A glutamate on a helix, flanked by aspartates, was the most distinctive residue at this site on the target, a DUF4283 domain-containing protein from Triticeae. The binder was an antibody Fv. All the structures and effects on binding described here came from computational prediction, and none was measured at the bench.

Target sequence: MGAKGVLNIAWVNVSNIPLDKIHDRNIAYVGSLVGVTLDIDKATVNRPESVRIKLGCRDAEDIPIKAEGVLGGHFDNFFYSVDKTIVKNPPKEGITVS

Starting Fv: VH: QVQLQESGPGLVKPSETLSLTCTVSGFSVSGRIWHWVRQAPGKGLEWLGVIDRSLKTTYNTPFTSRLTISVDTSKNQFSLKLSSVTAADTAVYYCARGGNNGLAHWGQGTLVTVSS VL: EIVLTQSPDFQSVTPKEKVTITCRASQSILKVLHWYQQKPDQSPKLLIKHATQKASGIPSRFSGSGSGTDFTLTINSLEAEDAATYYCQQSFSSPSTFGQGTKLEIK

Structure prediction before any mutation:
Amino acid sequence: MGAKGVLNIAWVNVSNIPLDKIHDRNIAYVGSLVGVTLDIDKATVNRPESVRIKLGCRDAEDIPIKAEGVLGGHFDNFFYSVDKTIVKNPPKEGITVS
Amino acid sequence: QVQLQESGPGLVKPSETLSLTCTVSGFSVSGRIWHWVRQAPGKGLEWLGVIDRSLKTTYNTPFTSRLTISVDTSKNQFSLKLSSVTAADTAVYYCARGGNNGLAHWGQGTLVTVSS
Amino acid sequence: EIVLTQSPDFQSVTPKEKVTITCRASQSILKVLHWYQQKPDQSPKLLIKHATQKASGIPSRFSGSGSGTDFTLTINSLEAEDAATYYCQQSFSSPSTFGQGTKLEIK
Repeated sequence: MGAKGVLNIAWVNVSNIPLDKIHDRNIAYVGSLVGVTLDIDKATVNRPESVRIKLGCRDAEDIPIKAEGVLGGHFDNFFYSVDKTIVKNPPKEGITVS
Repeated sequence: QVQLQESGPGLVKPSETLSLTCTVSGFSVSGRIWHWVRQAPGKGLEWLGVIDRSLKTTYNTPFTSRLTISVDTSKNQFSLKLSSVTAADTAVYYCARGGNNGLAHWGQGTLVTVSS
Repeated sequence: EIVLTQSPDFQSVTPKEKVTITCRASQSILKVLHWYQQKPDQSPKLLIKHATQKASGIPSRFSGSGSGTDFTLTINSLEAEDAATYYCQQSFSSPSTFGQGTKLEIK
């Protein structure tokens, strides 16, 4: 990374996690394959299609659509759909990300 | 705002190497996902390949032996080399950027003609 | 390799009509399908990403639907400037592939 980097935030829907393996540790791991898992939207954990996570990244446009990982000894491909992005870590008022 | 512009010779002789450069303006080429796509006259879009954030390349199957995509951070460019060209490689060549958002940013395209 | 088949290949339409273009994948691609518009002598323009999500700046008359193998691009109340060729693209599996295109003309 360069001498200056700002962690941006993307809300990302993650799909194809096996239903019997959907819990916080595994969700965080799956997010870590493509960025930094910052939070899990708990309201979406009990929905069947995807789990929404808060992901730290350099640029949301460069989050891959899929990544391969291992859960419970099995390889799977996980899919990521960026929901929205925010410019993150202006640590104080008046500081602009450049 | 990101801007992409293709450059290179518009005419290439058969059996030679087609070499194109995409100049990126507005942000760094480093750590980003870059694509090449082409379109033969009157035909549809054909995906050629991608170079990802780790500089790993993936090429469409017919091009695996002839295509090289690379990044030059000092010039803020990425490039395409296609060796052993024939008339079938005549097309408009586009550079594009996109990972999760599909191909949201495209260059204007440059026509390359392969002819004697 | 995943083949995307669009339908129809060509359609001549009257302004203000609803237009539907379909894209069928040779195997499931979940929702990892994108739609592009290309006007003559221009670069493609992203319309819809991930089957249903409008790209920035795209008019509300455009919408996408579908999952798995069957996908649809809908243009409600077609306008004259919508005359173009439309492509679907999957990025679910390498190599990424495009459909053959659907050309819309205005009567």

Numbering is sequential along each chain and follows no antibody scheme. Initially, the heavy chain faced that glutamate, target E61, and its neighbours D59 and D62, while the light chain covered target I65 and F79. Each variant was compared with the template, meaning the best design up to that point.

After heavy-chain G98→P + N100→I, predicted affinity was far lower. In the template, G98 of CDR-H3 only grazed target E61, while N100 lay against target I63, I65, S81 and V82 and hydrogen-bonded to the surrounding backbone. The variant could not be placed reliably. Proline restricts a loop and isoleucine lacks a hydrogen-bonding side chain, so either could have been responsible.

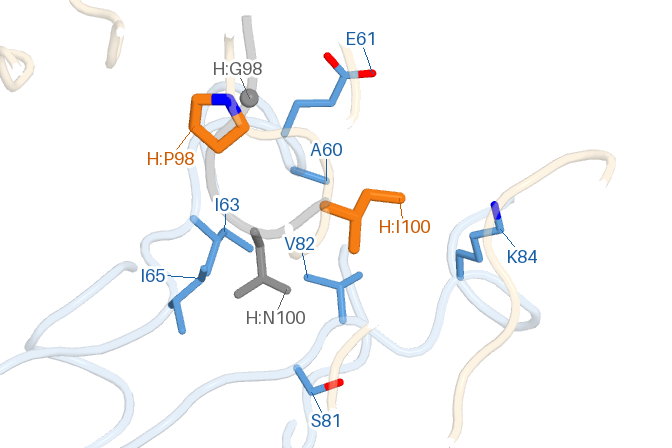
Heavy-chain G98→P + N100→I near target E61, I63, I65 and V82, with old side chains in gray, new ones in orange and target residues in blue. In every panel, a dashed line is a polar contact in that particular model; the text follows the consensus of the predictions, so the two can differ.

Modelled binding after heavy-chain G31→S was greatly reduced. This CDR-H1 glycine had only brushed target D62, yet the serine variant had no dependable pose. So slight a contact did not explain the loss, though the loop may have needed a backbone shape that favors glycine.

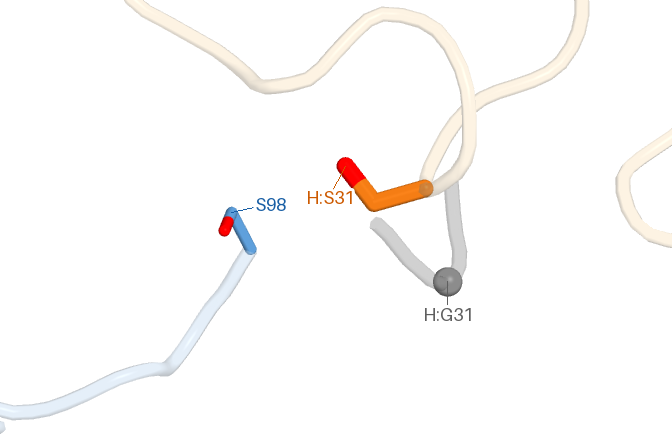
Heavy-chain G31→S, shown with target S98.

The light-chain L30→G mutant was expected to bind far less avidly than the template. L30 in CDR-L1 had rested on target F79, and with glycine no convincing complex formed. Removing the side chain presumably stripped hydrophobic cover from that ring.

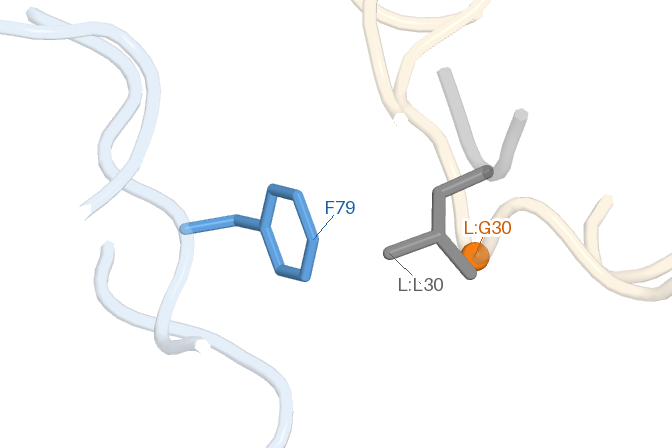
Light-chain L30→G beside target F79.

The computed effect of heavy-chain R32→F on target engagement was a large reduction. R32 in CDR-H1 had formed salt bridges with target D59 and D62. The variant's pose was uncertain, but an uncharged ring was probably a poor partner for those carboxylates.

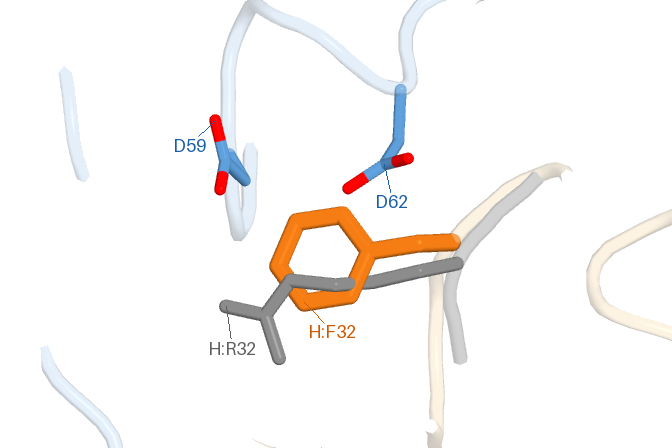
Heavy-chain R32→F laid onto the template's pose, with target D59 and D62.

Set against the template, the heavy-chain H105→E variant was far inferior in predicted binding. H105 had hydrogen-bonded to target E61, and the variant gave no trustworthy arrangement. A likely reason was repulsion between the new carboxylate and the acidic helix.

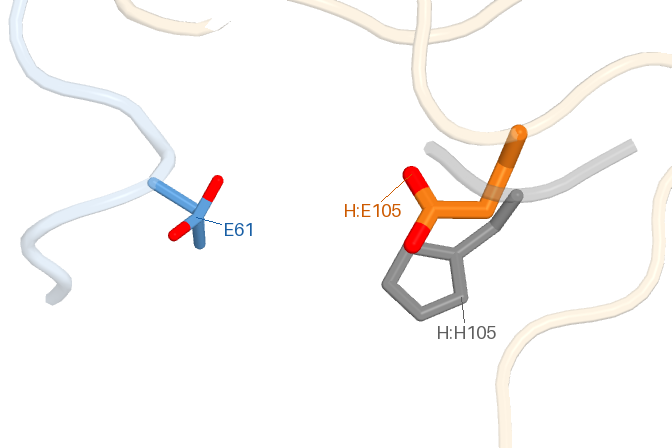
Heavy-chain H105→E beside target E61.

Heavy-chain G98→Q was predicted to be a large improvement, and it became the template. The glutamine itself only skimmed target I65, where glycine had skimmed E61. Elsewhere, heavy-chain N100 gained a hydrogen bond to the target I63 backbone, heavy-chain N101 gained one to target E61, and light-chain L30 reached target N16. Heavy-chain R32 lost its bridge to target D59, and heavy-chain I33 and R53 no longer leaned on target D62. The benefit may therefore have come from reseating CDR-H3 more than from direct contact.

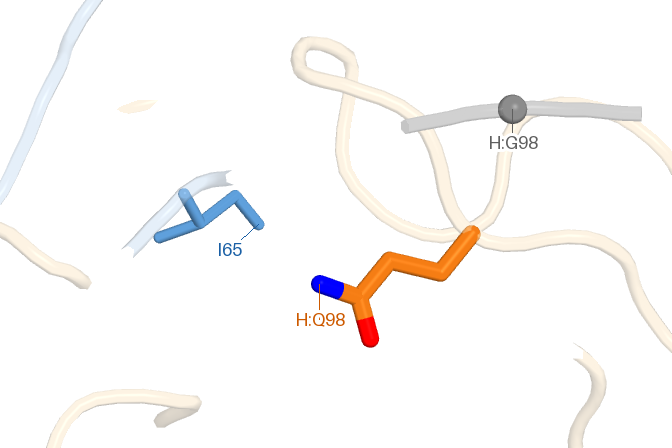
Heavy-chain G98→Q beside target I65.

After heavy-chain G99→T + light-chain S94→D, computed affinity was higher, and both mutations were carried forward. Threonine settled against target E61, which glycine had hardly reached, while the CDR-L3 aspartate turned a glancing contact with target K66 into a salt bridge. Hydrogen bonds from heavy-chain N101 to target E61 and from the light-chain F92 backbone to target K66 dropped out. Either new contact could have helped, but the mutations were not tested separately.

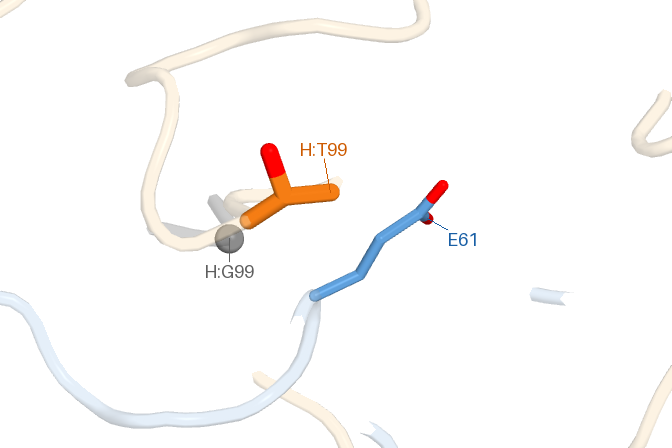
Heavy-chain G99→T beside target E61.

Predicted binding improved after light-chain S91→L, which joined the template. Serine had been at the fringe of target I65 and K66, whereas leucine pressed against I65, and light-chain H50 gave up its own contact there. An aliphatic side chain was plausibly the better match for that isoleucine.

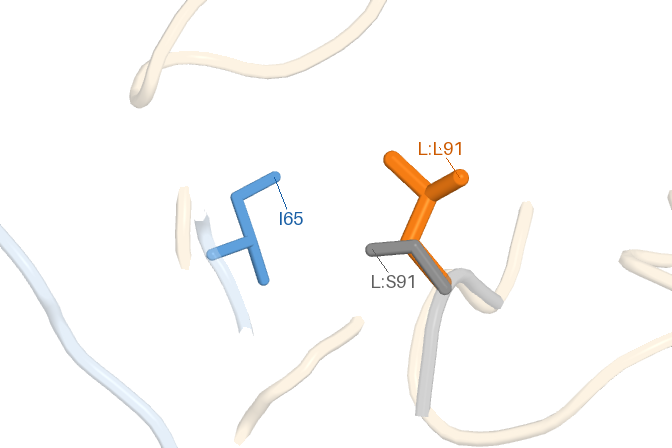
Light-chain S91→L beside target I65.

The light-chain A55→I mutant was expected to bind about as well as the template and was not kept. Neither side chain at this CDR-L2 position made a lasting target contact. Light-chain H50 regained its contact with target I65, to no evident benefit.

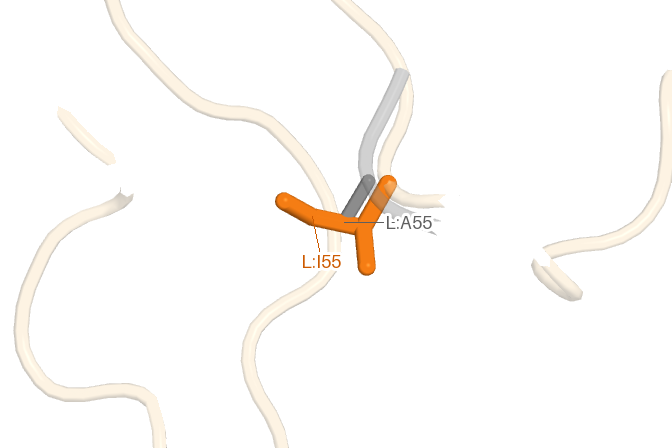
Light-chain A55→I, with no target residue close enough to draw.

With light-chain K54→S, modelled engagement was comparable to that of the template, which stayed in place. Neither lysine nor serine engaged the target consistently, which probably explained why the charge was dispensable.

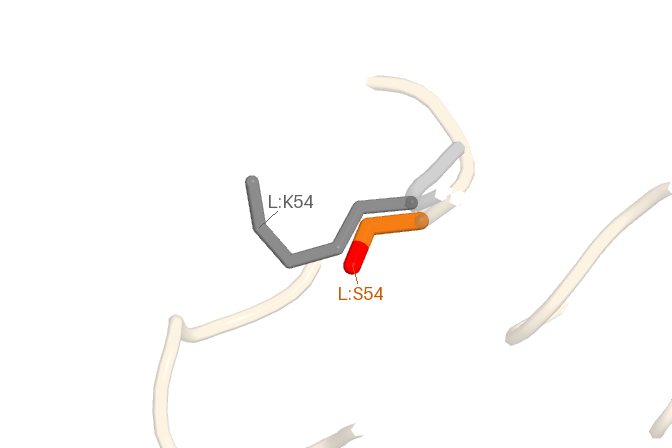
Light-chain K54→S, with no target residue within drawing range.

The heavy-chain F27→Y variant was practically indistinguishable from the template in predicted binding and was set aside. Phenylalanine had made no stable contact, while tyrosine hydrogen-bonded to target E61, and heavy-chain R32 added packing against target D62. A new hydrogen bond often only repays the cost of displacing water, as may have happened here.

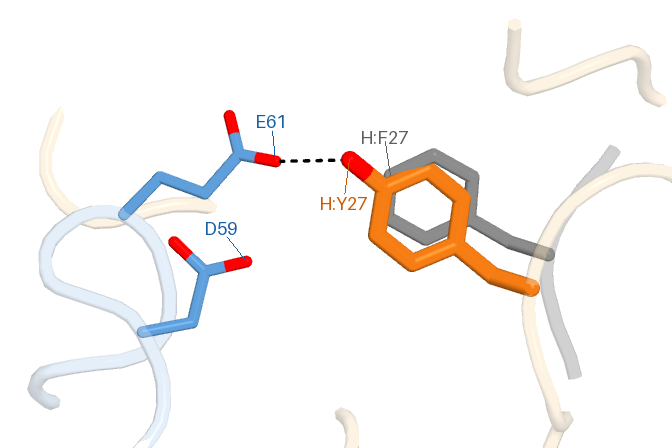
Heavy-chain F27→Y near target D59 and E61.

Heavy-chain N100→D was a large predicted setback. In this template, asparagine hydrogen-bonded to the backbone of target I63, Y80 and V82. Aspartate lost those bonds, although it kept the main-chain bond to target E61 and the packing against V82. It also formed a salt bridge with target K84, which now lay near the like charge of light-chain K49, and heavy-chain R32 and I33 added packing on target D62 and P64, respectively. The likeliest explanation was that an amide can donate hydrogen bonds to backbone carbonyls and a carboxylate cannot, despite their similar shape.

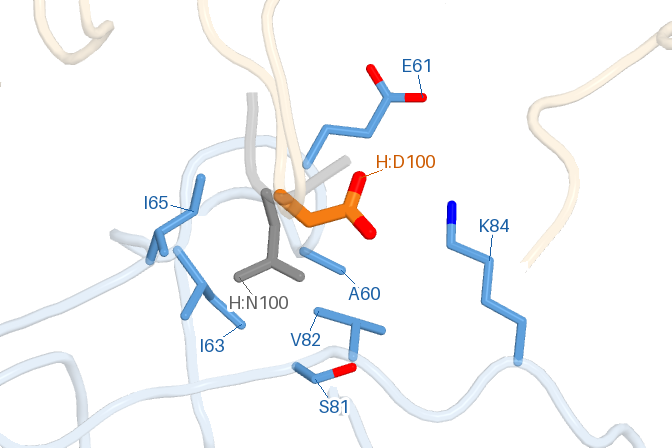
Heavy-chain N100→D among target E61, I63, V82 and K84.

After heavy-chain T99→V + light-chain F92→Y, modelled affinity was far lower. Valine sat against target E61 as threonine had. Tyrosine kept phenylalanine's contact with target F79 and its backbone hydrogen bond to target K66, which had reappeared in the template. Light-chain L30 lost touch with target N16, and heavy-chain R32 added packing against target D62. These modest shifts did not explain so large a drop, and neither mutation could be blamed alone.

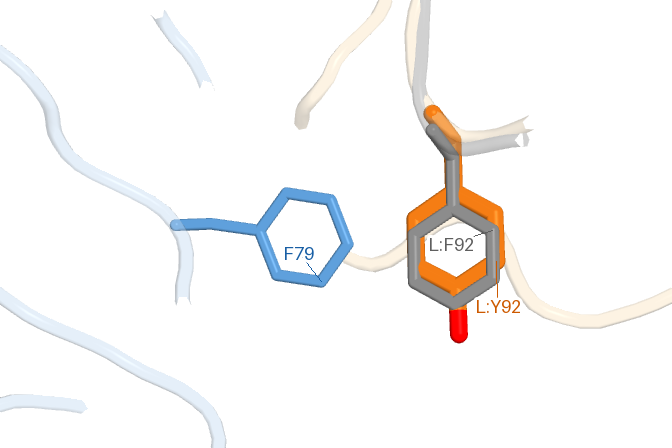
Light-chain F92→Y beside target F79.

Predicted binding after heavy-chain R97→T was essentially unchanged, so the template kept arginine. R97 had formed salt bridges with target E61 and D62, whereas threonine made no persistent contact, and heavy-chain R53 also came away from target P64. The contacts did not account for this tolerance, although salt bridges can contribute little once desolvation is paid for.

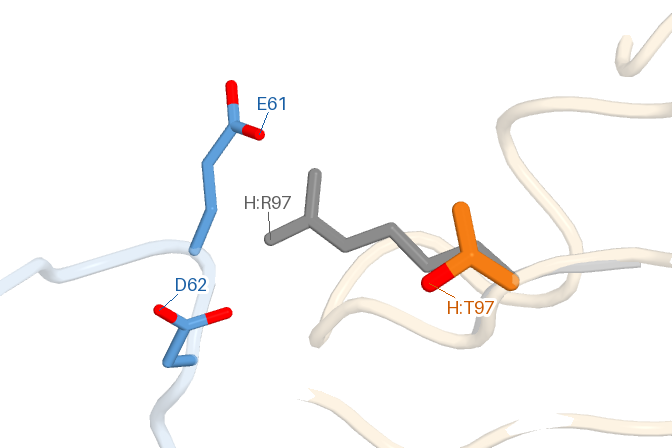
Heavy-chain R97→T near target E61 and D62.

The heavy-chain L103→F mutant was expected to bind much as the template did and was not adopted. Although this position belonged to CDR-H3, neither residue held a target contact, so the larger ring apparently had nothing to add.

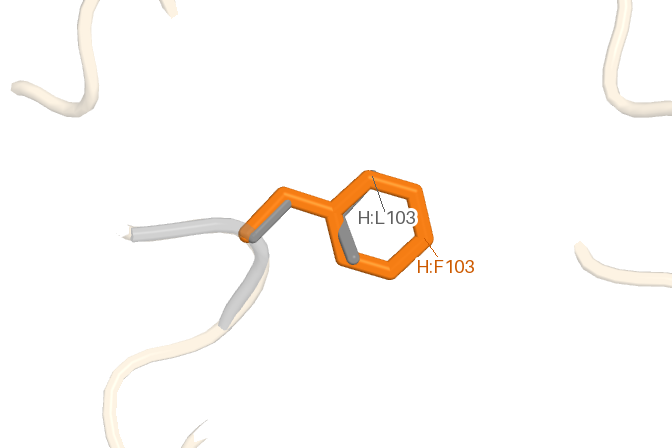
Heavy-chain L103→F, with no target residue near enough to show.

Light-chain K31→R left computed engagement comparable to the template's, and lysine stayed. Both side chains formed a salt bridge with target E49, suggesting that either positive group served equally well.

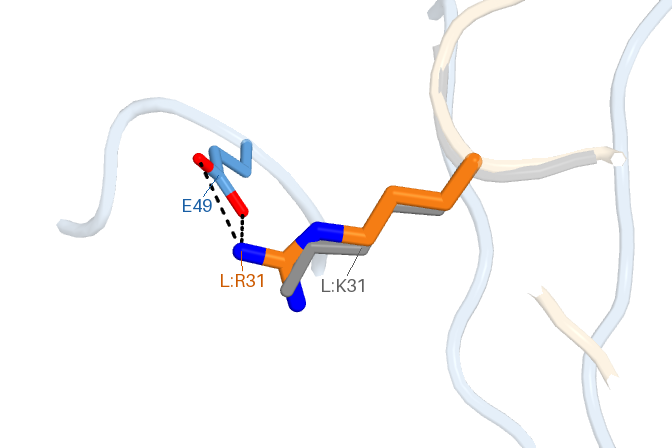
Light-chain K31→R beside target E49.

The best design overall carried heavy-chain G98→Q + G99→T and light-chain S91→L + S94→D, and its predicted binding was far better than that of the start.

Its sequence was: VH: QVQLQESGPGLVKPSETLSLTCTVSGFSVSGRIWHWVRQAPGKGLEWLGVIDRSLKTTYNTPFTSRLTISVDTSKNQFSLKLSSVTAADTAVYYCARQTNNGLAHWGQGTLVTVSS VL: EIVLTQSPDFQSVTPKEKVTITCRASQSILKVLHWYQQKPDQSPKLLIKHATQKASGIPSRFSGSGSGTDFTLTINSLEAEDAATYYCQQLFSDPSTFGQGTKLEIK

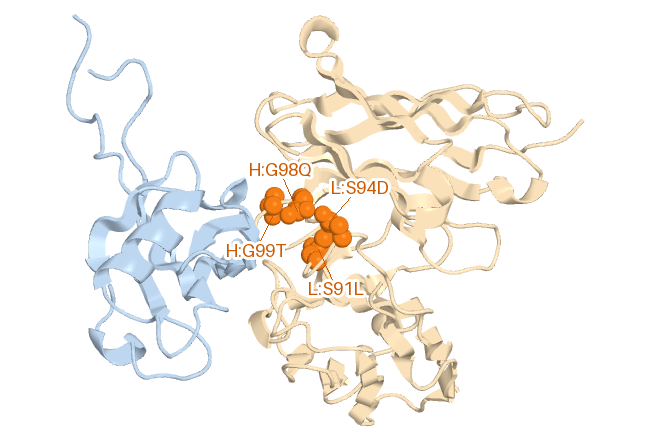
The whole final complex, with the target in pale blue, the binder in pale orange and the side chains that differ from the start as orange spheres.

Taken together, the predictions favored a binder that combined polar contacts around the target's acidic helix with hydrophobic cover beside it. In the confidently modelled final interface, heavy-chain N100 supplied a neutral amide to the backbone of target I63, Y80 and V82. Heavy-chain Q98 and light-chain L91, each beneficial as a single mutation, lay against target I65, while light-chain L30, V32 and F92 gave target F79 nonpolar partners. Heavy-chain R32 offered a positive charge to target D62. Heavy-chain T99 on target E61 and light-chain D94 opposite target K66 were favored as a pair. There was more freedom at heavy-chain R97, whose salt bridges were dispensable, and at light-chain K31, where arginine also served.

The predictions disfavored acidic residues at heavy-chain 100 and 105, phenylalanine at heavy-chain 32, serine in place of heavy-chain G31, and removal of the light-chain L30 side chain. The pairs heavy-chain G98→P + N100→I and heavy-chain T99→V + light-chain F92→Y also fared badly, while mutations at positions that stayed out of contact brought no predicted gain.